# Nanobody variants against a Pseudomonas DUF7683 protein

The target is a DUF7683 domain-containing protein from Pseudomonas, possibly a single domain of a longer chain.

Target sequence: MTYEVYGIPANSDLAVFETDLPSTVNTETLASIMGWESEEDAFLDYRLTPEQISDIEHLATIELPKELALYLSCHA

Starting nanobody (VHH): EVQLVESGGGLVQPGRSLTLSCAASGFTVRFAAMGWYRQAPGKQRELVAAIRRDGTEEADSVKGRFTISRDNAKNSIYLQMNSLRPEDTALYYCAATTPDTGPIYWGQGTQVTVSS

Here is the predicted structure of the unmutated complex.
């Protein structure tokens, strides 16, 4: 399973930013960040809070464009 | 006040079809990530199908038999269940995450029973 973050500007419904997360970011490491009760919760998309963004940036050693609405998504 | 209301469950014979509906209020389904989950007695809840902005996903156990769809005008999602089998017997739940931050929202469930 591969996780990605995508970003949508406030006045649009189209993503202008997408990045795949490294394999070190996986369901186990995301479950506590996202508050997931089951691995199958990962198959929905999630609007990220500022705290979740910070946690993911640290976990993945990346910088995310915080001016966008950022969403976490999973694809096989 | 997000609410999800499932309907369309029932008792059917193997090989028959059912359509489940999930009517949403308090958010617009168009941009939501939504899914159908099911739980049989004594088993853990499992994903059946999900619909997101970029497409649909079905569990391997139902692939080719079940189809998730969305009707933005009725603010609803559906699960078309074909070629039903006894192992599909479960309580079926609608679930959603909205474009705003928040929890997973769950419906009350609708029972599907497949028995000869």
């Amino acid at each position: 399973m591969t996780y990605e973050v995508y970003g949508i500007p406030a006045n649009s419904d189209l993503a202008v930013f997408e990045t795949d997360l490294p394999s070190t970011v996986n369901t186990e490491t995301l479950a506590s960040i996202m508050g997931w009760e089951s691995e199958e919760d990962a198959f929905l998309d999630y609007r990220l809070t500022p705290e979740q963004i910070s946690d993911i940036e640290h976990l993945a050693t990346i910088e995310l464009p915080k001016e966008l609405a950022l969403y976490l998504s999973c694809h096989a | 006040e997000v609410q999800l209301v499932e309907s369309g469950g029932g008792l059917v014979q193997p090989g028959r079809s059912l359509t489940l509906s999930c009517a949403a209020s308090g958010f617009t389904v168009r941009f939501a990530a939504m899914g159908w989950y099911r739980q049989a007695p004594g088993k853990q809840r499992e994903l059946v199908a999900a619909i997101r902005r970029d497409g649909t996903e079905e569990a391997d156990s139902v692939k080719g038999r079940f189809t998730i769809s969305r009707d933005n005008a009725k603010n609803s999602i559906y699960l078309q269940m074909n070629s039903l089998r006894p192992e599909d017997t479960a309580l079926y739940y609608c679930a959603a995450t909205t474009p705003d931050t928040g929890p997973i929202y769950w419906g009350q469930g609708t029972q599907v029973t497949v028995s000869s």

The site spans a helix (E40, D41, F43), the loop after it (L44 to R47), several strand residues (Y6, I8, Y71, S73, C74) and another loop (D13 to A15). Every structure here is computed, and every outcome is inferred from those structures without any measurement. Numbering runs sequentially along each chain and follows no antibody scheme. Each variant mutates the incumbent, the best binder so far.

## The CDR loops over the target's loop and strands

The first variant is R52N + T101S. In CDR2, R52 lies against target D45, forms a salt bridge with it, and hydrogen-bonds to target S73 and the C74 backbone. In CDR3, T101 rests on target R47 and T49. After both mutations, the binder is predicted to bind far more loosely, and the starting design stays. No reliable pose emerges, and this pair alone cannot show which mutation is responsible.

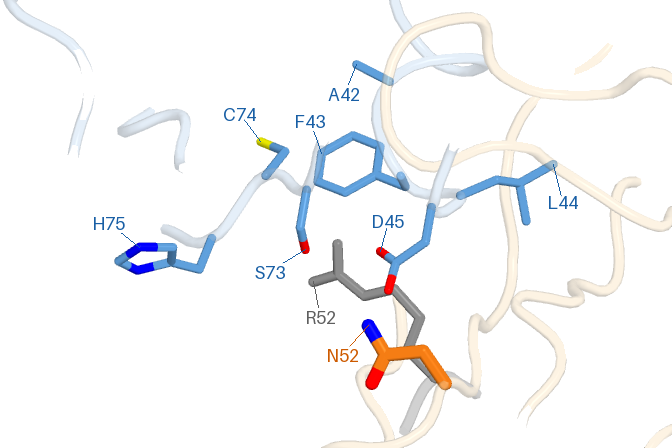
R52N overlaid on the earlier pose, with the old side chain gray, the new one orange, and target residues including D45, S73 and C74 blue. In every panel, a dashed line is a polar contact in that particular model; some don't hold up in repeat predictions, and the text doesn't count them.

A33H replaces a CDR1 alanine that sits against target L44 and D45. Following this mutation, modelled binding is much weaker. The binder has no dependable placement, perhaps because an imidazole ring cannot fit where a methyl group did.

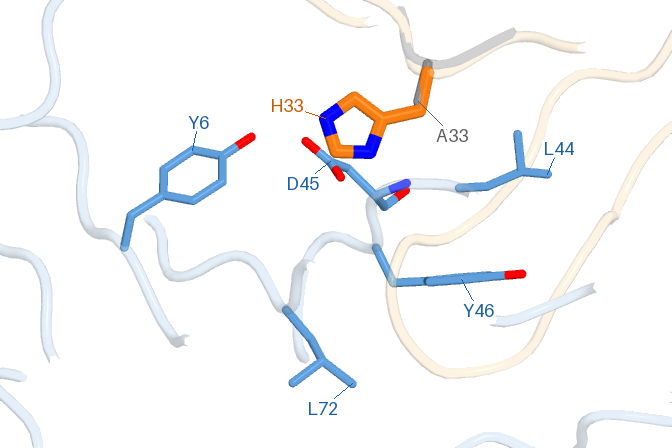
A33H overlaid on the earlier pose near target L44, D45 and Y46.

D54Y + T101S changes a CDR2 aspartate with no consistent target contact, along with the threonine resting on target R47 and T49. The prediction is that the pair strengthens binding, and it becomes the incumbent. Y54 now lies against target Y6, while S101 hydrogen-bonds to the target R47 backbone. Either contact could help, as could removing a negative charge near an acidic site, so neither mutation takes sole credit.

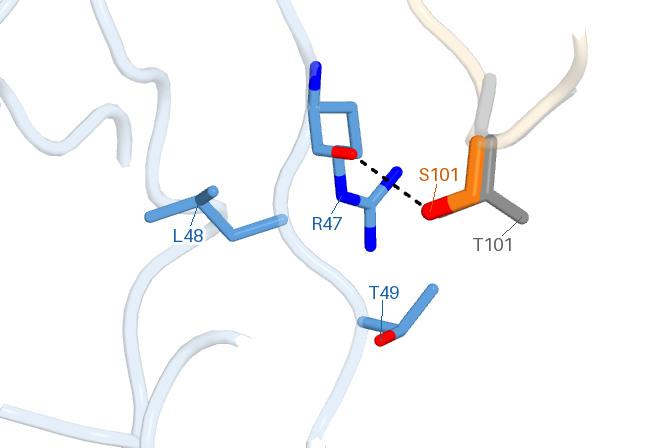
T101S beside target R47, L48 and T49.

R52N now comes alone. In this incumbent, R52 keeps its salt bridge and hydrogen bonds and lies along target F43, L44 and D45. Against the target, the variant is predicted to perform far worse than the incumbent. Its pose is unresolved, plausibly because asparagine lacks the charge to pair with target D45 and the length to reach S73 and C74.

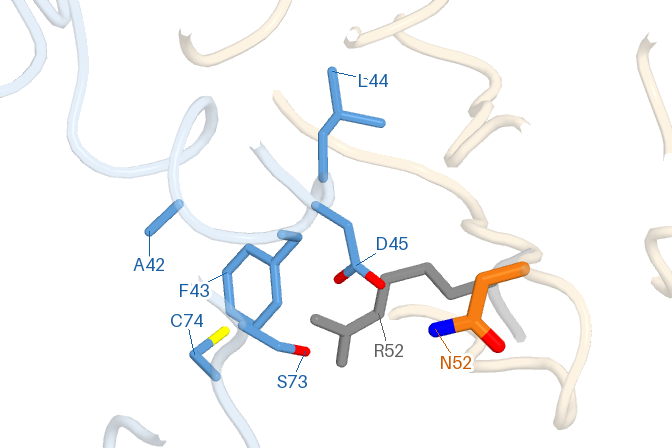
R52N overlaid on the earlier pose near target D45, S73 and C74.

P99Y alters a CDR3 proline whose backbone hydrogen-bonds to target Y71. In computed binding, the advantage goes to the incumbent by a wide margin. The variant gives no trustworthy contacts. Since the original bond uses the backbone, proline may matter by holding CDR3 in shape, although tyrosine's bulk could also interfere.

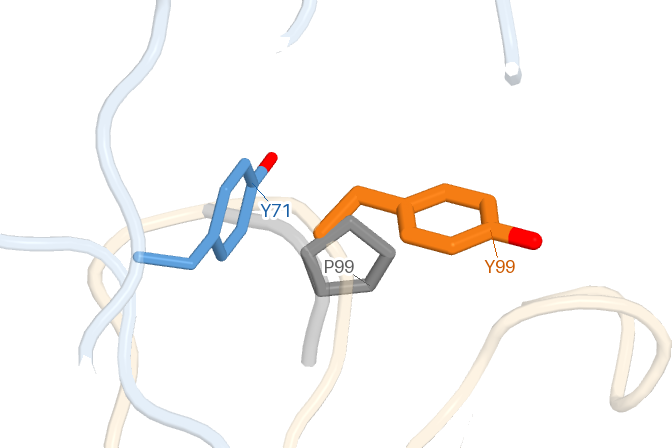
P99Y beside target Y71.

## CDR1 and CDR2 around target D45 and D13

R52Y puts an aromatic ring in place of the arginine linking target D45, S73 and C74. The variant is expected to bind much worse. It finds no settled pose, which suggests that a large side chain with a hydroxyl cannot substitute for the charged guanidinium group.

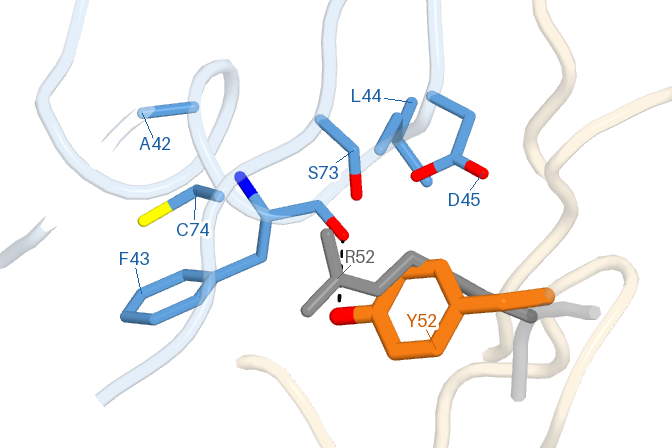
R52Y among target F43, D45, S73 and C74.

R52Q exchanges the same arginine, the partner of target D45, for a neutral amide. After this mutation, the binder is predicted to hold far more loosely. Its placement is uncertain. Glutamine reaches farther than asparagine, but the extra length apparently does not make up for the missing charge.

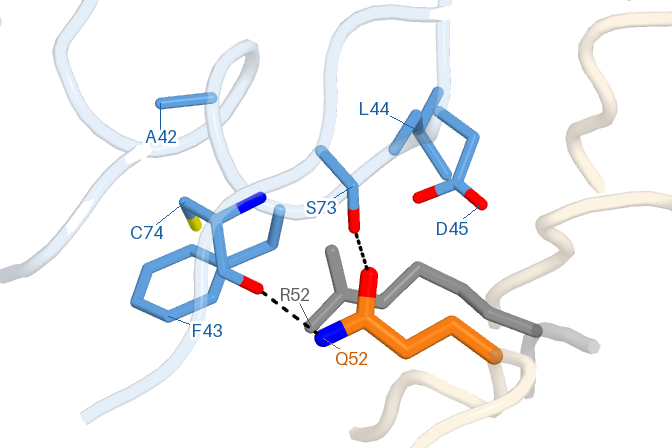
R52Q near target L44, D45, S73 and C74.

R53K changes the neighbouring CDR2 arginine, which touches target I8 and hydrogen-bonds to the D13 backbone. Following this mutation, predicted binding is weaker, though the drop is smaller than at position 52. K53 rests on target Y6 instead, and binder R52 gains contact with target C74. Because the charge is retained, the loss probably reflects arginine's reach and hydrogen-bonding geometry.

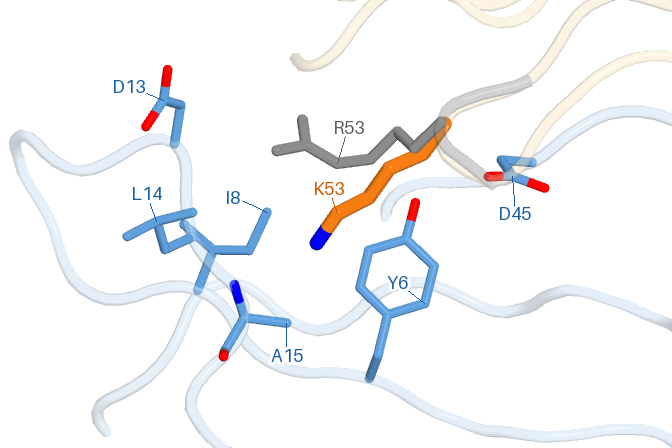
R53K with target Y6, I8 and D13.

A33L places a larger hydrophobic group where alanine meets target L44 and D45. The expectation is that it greatly weakens binding. No convincing complex results. Leucine might seem a natural partner for target L44, but, as with histidine, there appears to be too little room.

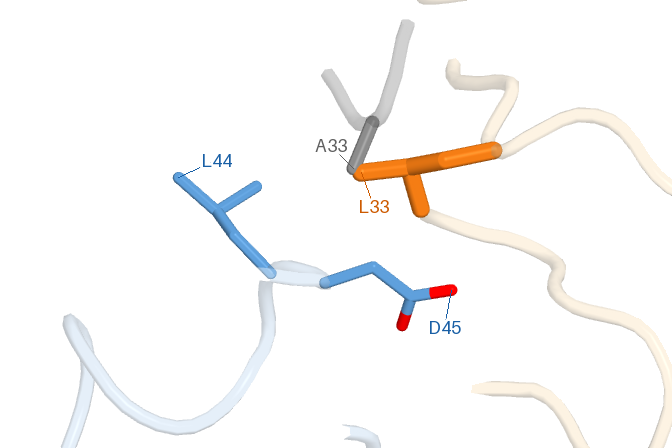
A33L beside target L44 and D45.

R52L substitutes a nonpolar side chain for the arginine that runs along target F43 and L44 and pairs with D45. Against the target, this variant is modelled to perform far worse than the incumbent. It cannot be placed reliably, suggesting that hydrophobic contact alone is insufficient here.

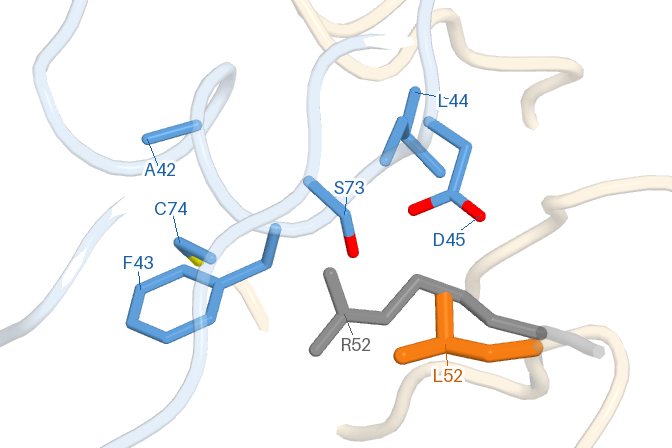
R52L overlaid on the earlier pose near target F43, L44 and D45.

R52T sets a short, branched residue where arginine bonds to target D45, S73 and C74. In predicted binding, the incumbent has a large advantage. The pose is again undefined, and threonine's hydroxyl presumably cannot span these partners or balance the aspartate's charge.

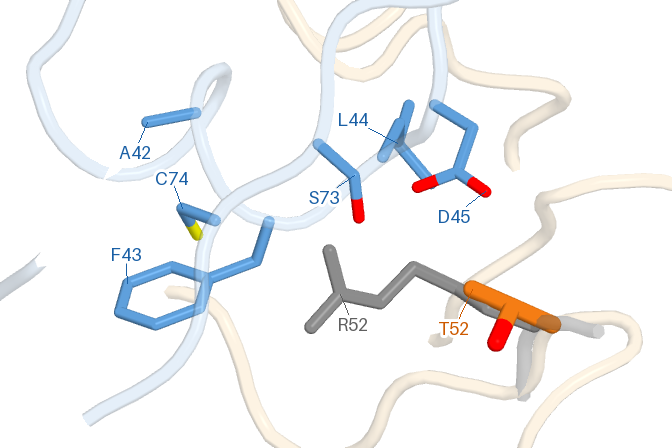
R52T overlaid on the earlier pose near target D45, S73 and C74.

A33S adds a hydroxyl to the alanine lying against target L44 and D45. The variant is expected to bind better and becomes the incumbent. S33 keeps those contacts and adds a hydrogen bond to the target D45 backbone. Elsewhere, binder R45 gains a salt bridge to target E37, while binder S101 loses its bond to target R47. Serine seems small enough to fit this tight space while satisfying a polar backbone group.

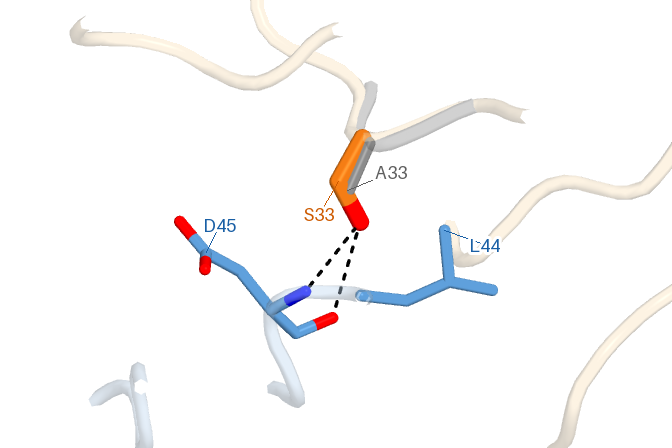
A33S beside target L44 and D45.

## Contacts with the target's aromatic and aliphatic side chains

Y54V + T98Y changes two lightly engaged residues: Y54 in CDR2 now only grazes target Y6 and A15, and T98 in CDR3 brushes target R47. After these mutations, the binder is predicted to bind far more loosely. Neither new residue keeps a consistent target contact. Binder I104 loses contact with target L44, although binder D100 gains a salt bridge to target R47 and binder S101 regains its bond to that residue's backbone. These shifts do not readily explain so large a loss, and the two mutations' effects cannot be separated.

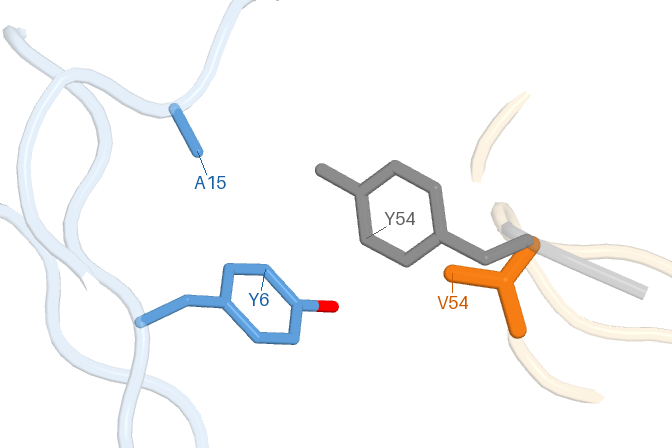
Y54V near target Y6 and A15.

T97R replaces a CDR3 threonine that nestles against target L44 and Y46 and hydrogen-bonds to the D45 backbone. Following this mutation, computed binding is much weaker. No credible pose remains. Although the site is acidic, arginine probably crowds a space suited to a compact polar residue.

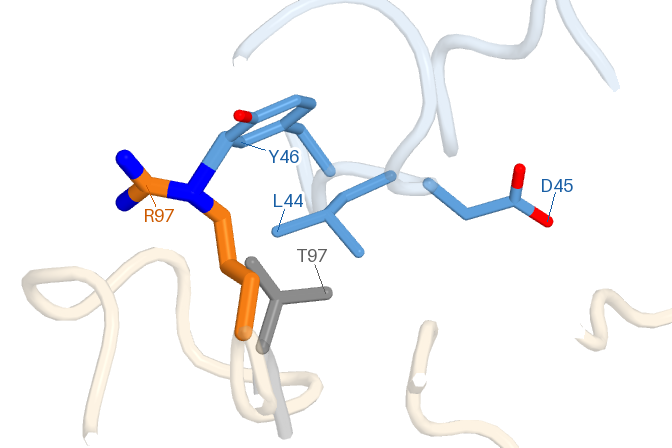
T97R with target L44, D45 and Y46.

I104E introduces a carboxylate where the CDR3 isoleucine contacts target D41, L44 and Y46. The prediction is that it sharply weakens binding. The binder's position becomes uncertain. Glutamate likely gives up hydrophobic packing while bringing a repelling charge close to target D41.

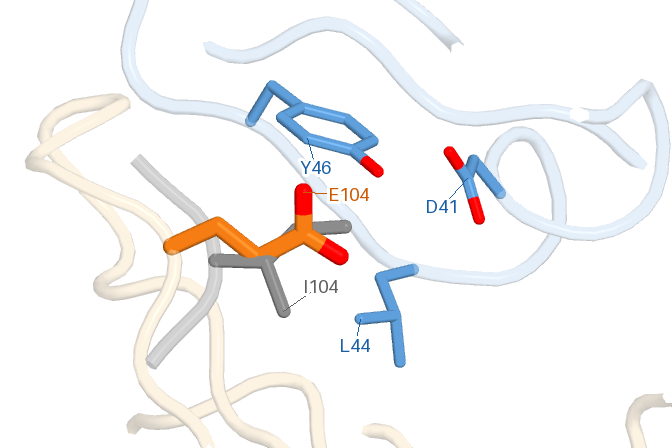
I104E overlaid on the earlier pose near target D41, L44 and Y46.

S33R replaces the serine that touches target L44 and bonds to the D45 backbone. Against the target, the variant is predicted to perform far worse than the incumbent. It yields no well-defined complex. As with histidine and leucine, size is the likely obstacle, outweighing any attraction to target D45.

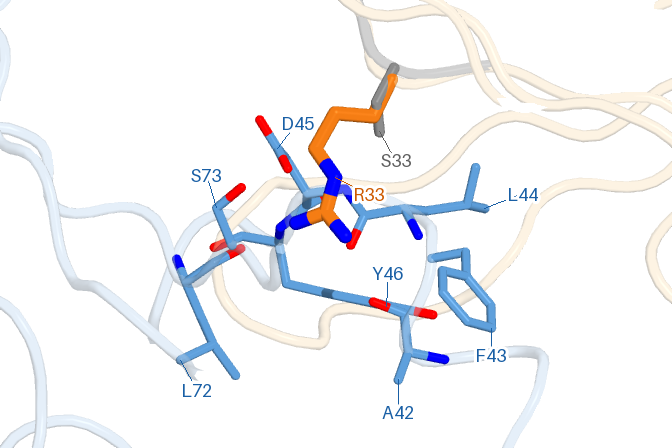
S33R overlaid on the earlier pose near target L44, D45 and Y46.

E57L changes a CDR2 glutamate that only skims target F43. In predicted binding, the advantage goes to the variant, which becomes the incumbent. L57 packs against target F43, and binder Y54 now rests on target A15 and hydrogen-bonds to its backbone. The salt bridge from binder R45 to target E37 disappears. Leucine plausibly suits the phenyl ring better than a carboxylate does.

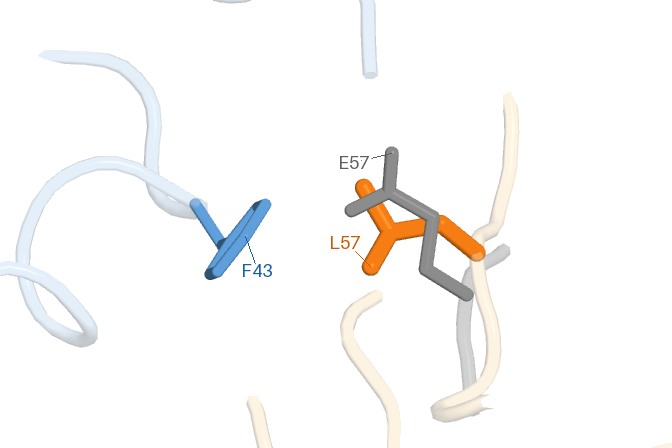
E57L beside target F43.

## The whole interface

The best design carries A33S + D54Y + E57L + T101S. It is predicted to bind far better than the starting nanobody, and its interface is modelled with confidence.

Final sequence: EVQLVESGGGLVQPGRSLTLSCAASGFTVRFASMGWYRQAPGKQRELVAAIRRYGTLEADSVKGRFTISRDNAKNSIYLQMNSLRPEDTALYYCAATTPDSGPIYWGQGTQVTVSS

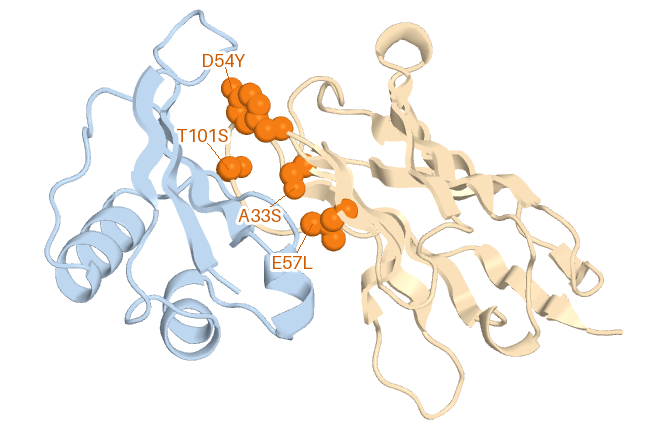
The final complex, with the target pale blue, the binder pale orange, and the side chains that differ from the start as orange spheres.

The predictions favor a binder fitted closely around target L44, D45 and Y46. Binder position 52 calls for arginine, which pairs with target D45 and reaches S73 and C74. Position 33 needs a small residue, with serine preferred to alanine. In CDR3, the models favor keeping compact, polar T97, rigid P99 and hydrophobic I104, although each is compared with only one alternative.

Around this core, they prefer arginine to lysine at binder position 53 and leucine to glutamate at 57, facing target F43. Tyrosine at 54 appears to suit target Y6 and A15, but neither it nor binder S101 is tested alone. Binder R30 and F31 meet target D13, and framework Y37 and L47 engage the target helix at E40 and F43, though no variant probes their importance.

The predictions argue against neutral replacements for binder R52, bulk at 33 or 97, tyrosine at 99 and negative charge at 104. Despite the acidic site, they favor positive charge only where the side chain appears to have room.